The target is the Ankyrin repeat family protein from Amygdaloideae.

Target sequence: MATDLEDEHIVEELVQLMSEEDLELKDNEGWTALALAAQRGNIKMVECMVRKSKKILSIPTEEENMTPILHASINEHWDVVDYLYSVTPLQDLMPEKGPYGATLLRNFIIGMKFGSLPSKI

Starting nanobody, numbered sequentially along the chain: QVQLVESGGGLVQAGGSLRLSCGASGTTRGIYGRGWYRQASGKQRELVASINSFGIIKYADSVKGRFTISRDNAKNTVYLQMNSLKPEDTAVYYCKANQVIRDRRLKYWGQGTQVTVSS

The predicted pose of the binder on its target:
């Protein structure tokens, strides 16, 4: 954490230069900047982006069809998962699952954190 | 390293069925997405079906209602059941796996299996 302090300042400055529309763009693999930050566990970058735009919380990656919180969950970045869960409307956690997605995700998180997940992955 | 091995391709009459299998071996921890793509001669590779760790499934419009993707977690195998096959389904079918290990996104492709649908 301490060794990344200068990188965090640079990241915050770069995010401040991006418009809300820039944050909605997908790269050539179908990923938004938020999804990448969530997958990598970069909590400061995630917080900066979300403060600028709430719409990006529900944009899934194109191939995987997974929202940013799902990418953080798969990679066990629990601080990012906790933050994203607190700021994402329930129906947007898994858009195709609607509010039911919140229950599925909660059960997945519990199973992953405490080693009780059934034979999924 | 993940290795993907497809099987089940072949020649079939229009209206027939085939089932493709894709076994994954090696270091499979962190695989979060599996799928089938196809490439017809002279065309770009296109998604046919995908399934992720949360059970979210996506199909190309051209195969909805005819193809079914499924997985057997115990065997690390993904299947594509192809029913009501049409000549336009003729292509090389590739399975794909998306993996993440320590923030690195890795993609693996099978060797491809030919599906030919005769009229």
């Amino acid at each position: 954490m301490a060794t990344d302090l200068e990188d965090e300042h640079i990241v915050e400055e770069l995010v401040q230069l991006m418009s809300e529309e820039d944050l909605e763009l997908k790269d050539n693999e179908g990923w938004t900047a938020l999804a990448l930050a969530a997958q990598r566990g970069n909590i400061k970058m995630v917080e900066c982006m979300v403060r600028k735009s709430k719409k990006i919380l529900s944009i899934p990656t194109e191939e995987e069809n997974m929202t940013p919180i799902l990418h953080a969950s798969i990679n066990e970045h629990w601080d990012v998962v906790d933050y994203l869960y607190s700021v994402t409307p329930l129906q947007d956690l898994m858009p195709e699952k609607g509010p039911y997605g919140a229950t599925l995700l909660r059960n997945f998180i519990i199973g992953m954190k405490f080693g009780s997940l059934p034979s999924k992955i | 390293q993940v290795q993907l091995v497809e099987s089940g391709g072949g020649l079939v009459q229009a209206g027939g069925s085939l089932r493709l299998s894709c076994g994954a071996s090696g270091t499979t921890r962190g695989i979060y997405g599996r799928g089938w793509y196809r490439q017809a001669s002279g065309k770009q590779r296109e998604l046919v079906a995908s399934i992720n760790s949360f059970g979210i499934i996506k199909y190309a419009d051209s195969v909805k209602g005819r193809f079914t993707i499924s997985r057997d977690n115990a065997k690390n195998t993904v299947y594509l059941q192809m029913n009501s096959l049409k000549p336009e389904d003729t292509a090389v079918y590739y399975c794909k796996a998306n993996q993440v290990i320590r923030d690195r996104r890795l993609k693996y492709w099978g060797q491809g299996t030919q599906v030919t649908v005769s009229s």

The structures and the outcomes here are all computed, not measured: each effect comes from comparing the modelled interface before and after a change.

What happens if Y32F + F54Y + R105V are made together, one mutation in each of the nanobody's three CDRs?

Result: the combination is strongly disfavored by the calculation, and the parent sequence stays. There, the binder's Tyr32 hydrogen-bonds to target Glu64 and lies against Met66 and Ile74, Phe54 fills a greasy patch around Leu70, Ile74 and Phe108, and Arg105 forms a salt bridge with Glu29. The model no longer places the mutated binder reliably, so its new contacts can't be read. Valine's lack of charge probably hurts beside Glu29, but the three effects can't be separated.

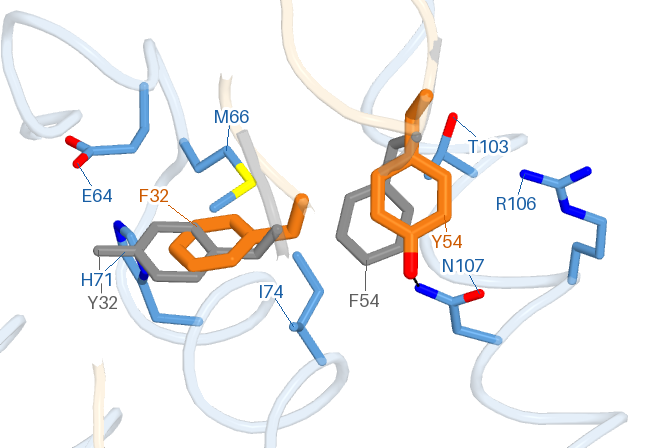
Y32F and F54Y near target residues Glu64, Met66, His71 and Ile74, with the old side chains in gray, the new ones in orange and the target in blue. The close-ups each come from a single predicted structure, whose polar contacts are dashed; some don't hold up in repeat predictions, and the text doesn't count them.

Next, I56V + R105G: how does the interface take a slightly smaller side chain in CDR2 and none at all at position 105 in CDR3?

Result: a large predicted loss; neither mutation is kept. In the parent sequence, Ile56 sits against the target's Asn65 and Glu96, while Arg105 pairs with Glu29 and covers Trp31 and Gln39. Glycine has no side chain with which to do any of that, which likely contributes. The mutated complex has no dependable modelled arrangement, and the share due to I56V remains unknown.

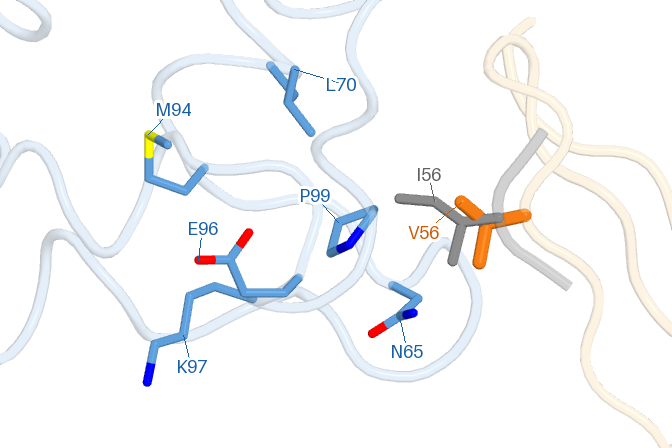
I56V near target residues Asn65, Leu70, Met94 and Glu96.

Can CDR1 accept a positive charge while CDR3 gives up two? The round is Y32R + R104G + R105T.

Result: the calculation strongly disfavors it, and the parent sequence is unchanged. Tyr32 loses its aromatic ring, which had rested on the target's Met66 and Ile74. Arg104 had only a light contact with Gln39, but Arg105 held the salt bridge to Glu29, which a neutral threonine can't replace. That lost charge pair is a plausible part of the cause, though the new pose is too uncertain to show it.

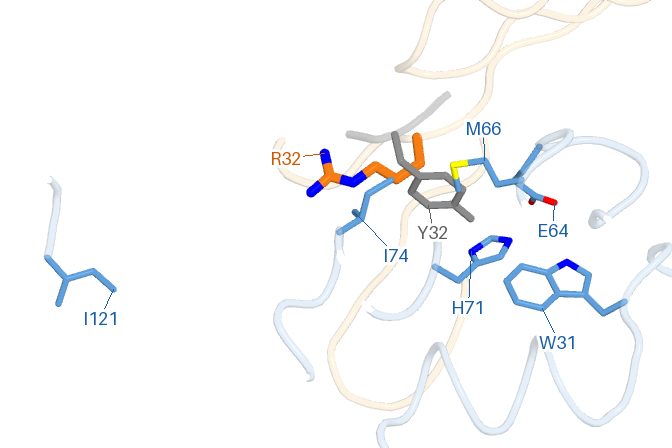
Y32R near target residues Glu64, Met66, His71 and Ile74.

What about D103S + R104I, which removes a negative and a positive charge from neighboring positions in CDR3?

Result: the pair is favored by the calculation, and both mutations carry forward into the parent sequence. Position 103 keeps its backbone hydrogen bond to the target's Gln39 and its hydrogen bond to His77, but Ser103 gives up Asp103's packing against Arg40. Residue 104 still only grazes Gln39. The listed contacts don't grow, so they don't explain the gain, and it belongs to the pair.

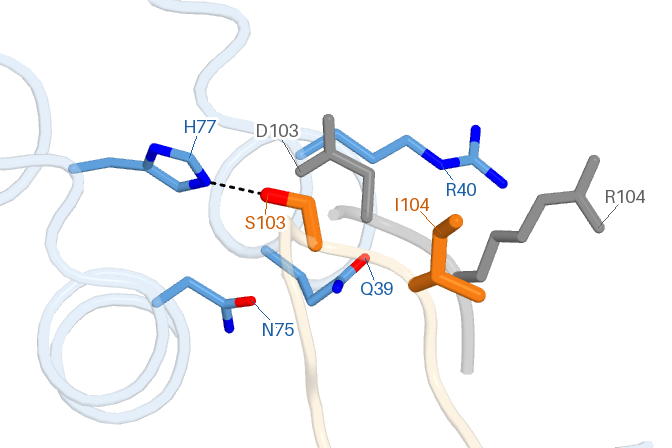
D103S and R104I near target residues Gln39, Arg40, Asn75 and His77.

If two neighboring CDR2 side chains both shrink to valine, F54V + I56V, does the surface stay covered?

Result: a large predicted loss, so Phe54 and Ile56 remain. Phe54 had covered the target's Leu70, Ile74, Met94 and Phe108, and Ile56 had reached Asn65. Valine is smaller than either and lacks phenylalanine's ring, so poorer filling of this hydrophobic area is a reasonable inference. The model settles on no trustworthy pose, and the two losses can't be apportioned.

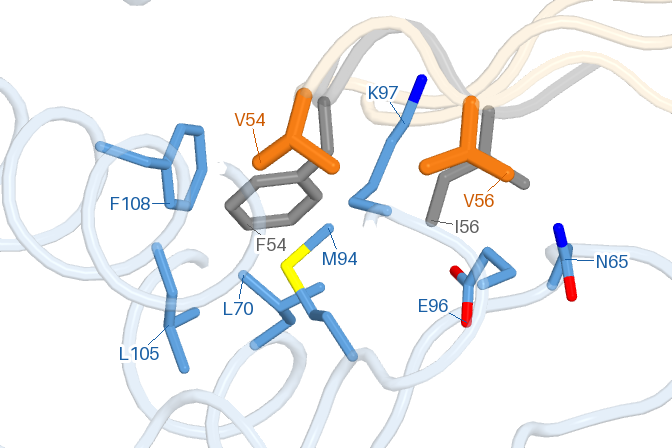
F54V and I56V near target residues Asn65, Leu70, Met94 and Phe108.

Suppose the ring at CDR2 position 54 stays and only a hydroxyl is added: F54Y, alone. Is that an improvement?

Result: this one is disfavored, a plain predicted loss, and Phe54 stays. Tyr54 gains hydrogen bonds to Ser73 and to the backbone of Leu70 and Ile74, and it touches Met66. It no longer packs on the target's Ile74 or Met94. The likely reading is that a polar group sits poorly in a mostly greasy site, even when it finds partners.

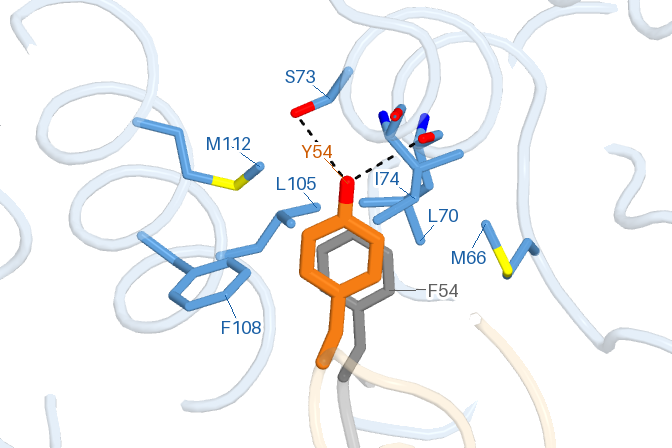
F54Y near target residues Met66, Leu70, Ser73, Ile74 and Phe108.

Would N52L + F54V + S103N, two mutations in CDR2 and one in CDR3, make a better set?

Result: the prediction falls sharply, and none of the three is kept. Asn52 had hydrogen-bonded to the backbone of target Glu64, something leucine's nonpolar side chain can't do. Phe54 again loses its ring, while Ser103 had been bonded to Gln39 and His77. The missing polar contact at 52 may matter, but with no reliable new pose the blame stays shared.

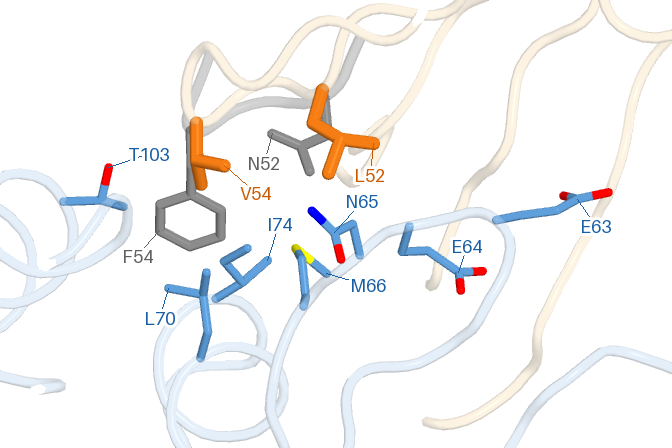
N52L and F54V near target residues Glu64, Met66, Leu70 and Ile74.

CDR3 faces the target's Glu63 with a lysine and an asparagine. Can two tyrosines, K96Y + N98Y, serve there instead?

Result: no; the calculation strongly disfavors the swap, and the parent sequence holds. Lys96 had formed a salt bridge with Glu63, and Asn98 a hydrogen bond to the same residue. Tyrosine is neutral, so it can't restore the charge pair, a probable contributor to the loss. The modelled complex is too unsure to say what either tyrosine does.

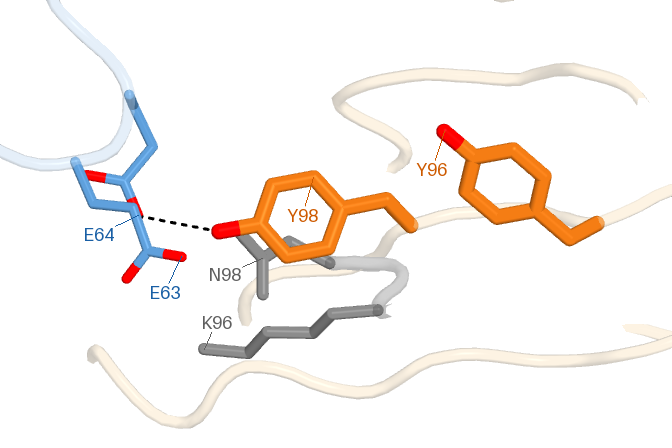
K96Y and N98Y near target residues Glu63 and Glu64.

Gly33 in CDR1 makes no steady contact with the target. What does a large aromatic side chain do there, in G33F?

Result: a large predicted gain, and Phe33 joins the parent sequence. It packs on the target's Glu63 and Glu64. Around it, Tyr32 and Asn98 gain hydrogen bonds to Glu64, and Arg34 gains one to the backbone of Ile121, while Lys58 drops a salt bridge with Glu62. Since this mutation is alone, the gain is its own; added size where there was no side chain is the likely source.

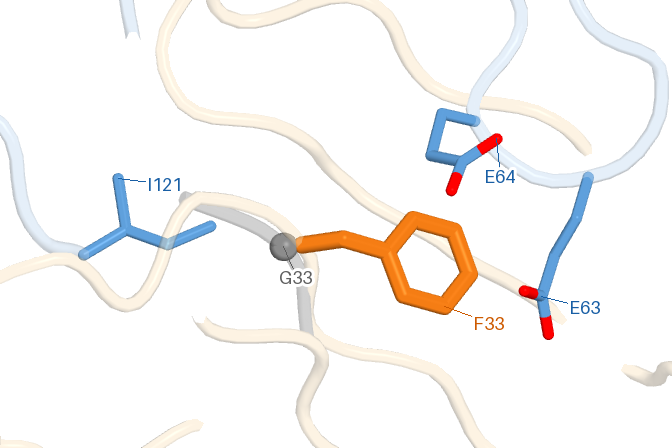
G33F near target residues Glu63, Glu64 and Ile121.

Now three positions change at once, I31Y + Y32F in CDR1 and S103Y in CDR3. Does more aromatic surface help?

Result: it is strongly disfavored, and all three revert. Tyr31 loses the backbone hydrogen bond that Ile31 made with the target's Ile121. Phe32 still packs on Glu64, Met66 and Ile74 and adds His71, but has no hydroxyl to bond Glu64. Tyr103 loses the hydrogen bonds to Gln39 and His77, keeping only a light contact. Tyrosine's bulk may be too much for position 103, though the round can't isolate it.

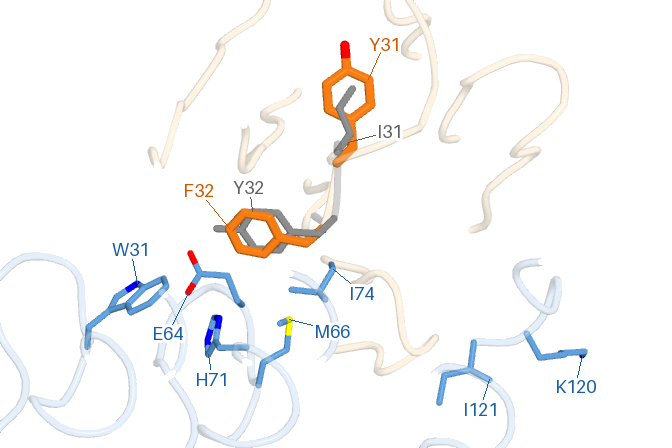
I31Y and Y32F near target residues Glu64, Met66, His71 and Ile121.

At the edge of the interface, in CDR1, how much does T28I change?

Result: essentially nothing; the calculation sees it as neutral, and Thr28 stays. Threonine only brushes the target's Lys120, whereas isoleucine packs on it. The extra greasy surface meets a charged, flexible side chain, which may be why the added contact brings no predicted benefit.

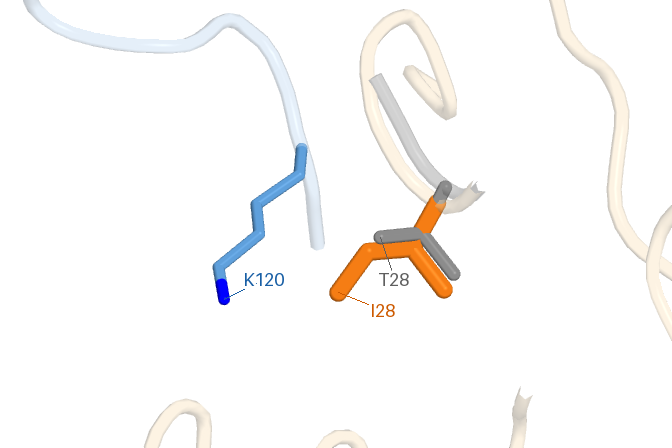
T28I near target residue Lys120.

What if a negative charge enters CDR2 while CDR3 gains a positive one and a small polar group: G55D + N98K + V100S?

Result: the set is favored, and all three mutations carry forward. Lys98 forms salt bridges with the target's Glu63 and Glu64, a natural match of opposite charges. Ser100 trades Val100's packing on Asn75 for hydrogen bonds to Gln39 and Asn75. Asp55 keeps the backbone hydrogen bond to Lys97 that Gly55 had. Tyr32 loses its contacts with Glu64, yet the total still improves. The gain belongs to the trio.

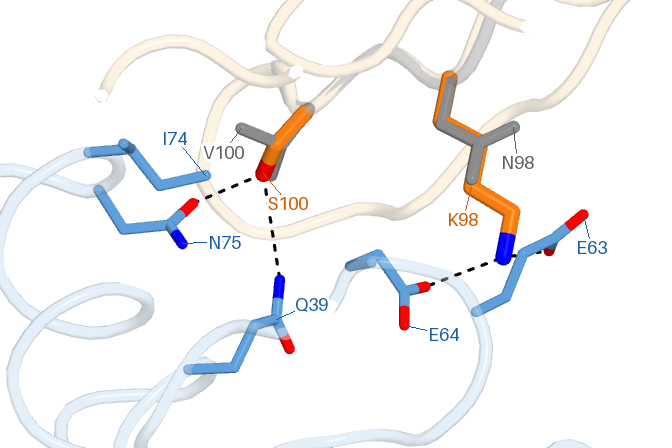
N98K and V100S near target residues Gln39, Glu63, Glu64 and Asn75.

How do two modest changes fare, I31V in CDR1 + S103T in CDR3?

Result: a large predicted loss, and the parent sequence keeps Ile31 and Ser103. Ile31 packs on the target's Ile121 and shares a backbone hydrogen bond with it; Ser103 bonds to Gln39 and His77. Both replacements are chemically similar to the originals, so these contacts don't explain so steep a drop, and the model offers no dependable new pose.

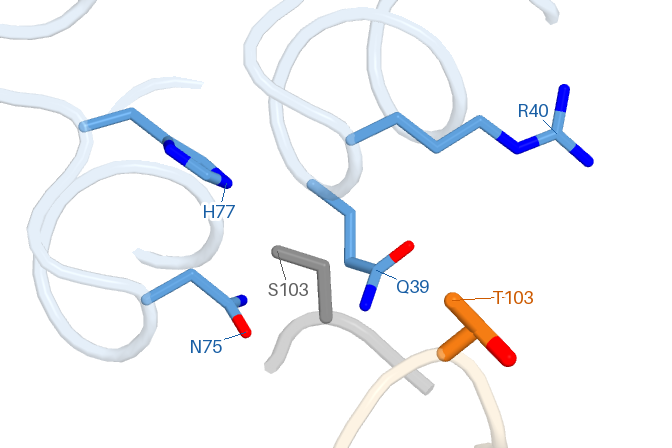
S103T, laid onto the earlier design's pose, near target residues Gln39, Arg40, Asn75 and His77.

With I56G alone, what does CDR2 lose when the side chain at position 56 disappears?

Result: it is disfavored, a plain predicted loss, so Ile56 remains. Its packing on the target's Asn65 and Glu96 goes, leaving a faint touch on Tyr100. Elsewhere, Gly30 and Arg34 lose hydrogen bonds to Ser119 and Ile121, and Phe54 no longer reaches Met94. The simplest inference is that the missing bulk leaves this area undercovered.

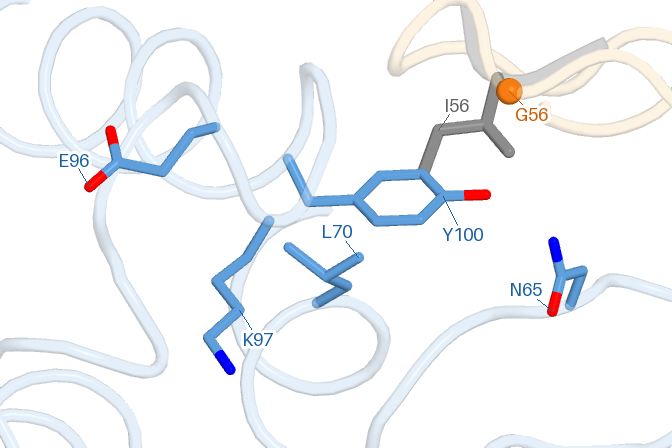
I56G near target residues Asn65, Leu70, Glu96 and Tyr100.

Could a greasier CDR2 position and a longer polar CDR3 side chain work together, as N52L + S100Q?

Result: the calculation strongly disfavors them, and neither is retained. Asn52 again gives up its hydrogen bond to the backbone of the target's Glu64, which leucine can't make. Ser100 had bonded to Gln39 and Asn75; glutamine is also polar, but longer, and no reliable pose shows whether it can do the same. The loss can't be divided between them.

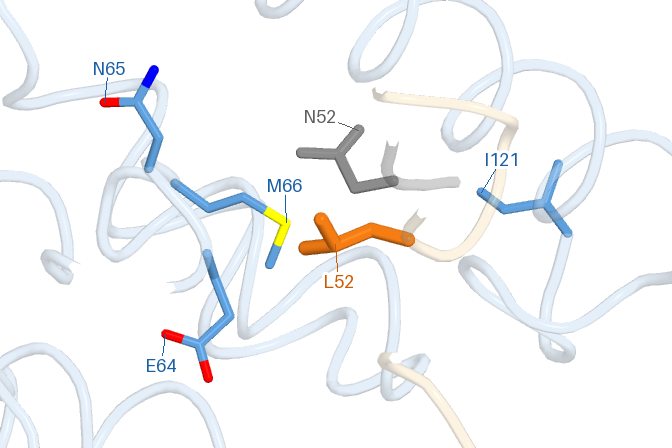
N52L near target residues Glu64, Asn65, Met66 and Ile121.

Finally, Y32L + I51V: can CDR1 do without its tyrosine ring while CDR2 loses a little bulk?

Result: a plain predicted loss, and the parent sequence stands. Leu32 still packs on the target's Met66 and Ile74 and adds Glu64, and Asn52 gains a hydrogen bond to the backbone of Asn65. Against that, Val51 loses a slight touch on Ile121, Gly30 and Ile31 lose backbone hydrogen bonds to Ser119 and Ile121, and Ile31 no longer packs on Ile121. Those losses at the target's tail probably outweigh the gains.

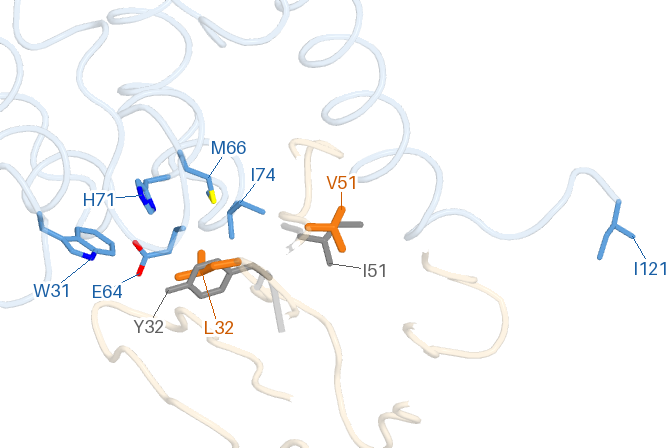
Y32L and I51V near target residues Glu64, Met66, Ile74 and Ile121.

The best design is therefore the starting nanobody with G33F + G55D + N98K + V100S + D103S + R104I, a large predicted gain overall.

Final sequence: QVQLVESGGGLVQAGGSLRLSCGASGTTRGIYFRGWYRQASGKQRELVASINSFDIIKYADSVKGRFTISRDNAKNTVYLQMNSLKPEDTAVYYCKAKQSIRSIRLKYWGQGTQVTVSS

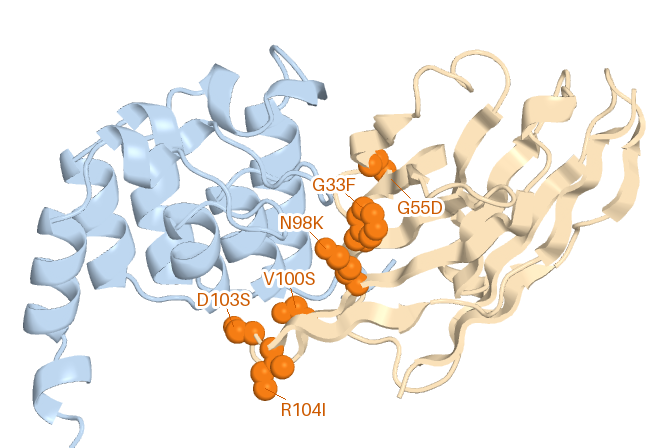
The whole final complex, with the target in pale blue, the binder in pale orange and the side chains that differ from the start as orange spheres.

What, then, does this target want from a binder? The predictions favor a phenylalanine at 54, against the target's Met66, Leu70, Ile74, Met94 and Phe108: tyrosine alone loses there, and valine appears only in losing sets. They favor a bulky, greasy side chain at 56, since glycine alone loses, and an aromatic at 33, the clearest single gain. Facing the acidic Glu63 and Glu64, lysines at 96 and 98 look suitable, though neither is tested alone. Arg105 is worth keeping near Glu29, as every round that replaces it loses, always with other changes. The same caution covers Asn52, Ile31 and Tyr32, whose replacements all fall in losing combinations. At 103, serine arrives in a favored pair, while asparagine, tyrosine and threonine appear only in losing sets. What to avoid, on these predictions, is shrinking the greasy CDR2 side chains, adding a hydroxyl at 54, or giving up positive charge opposite the target's glutamates.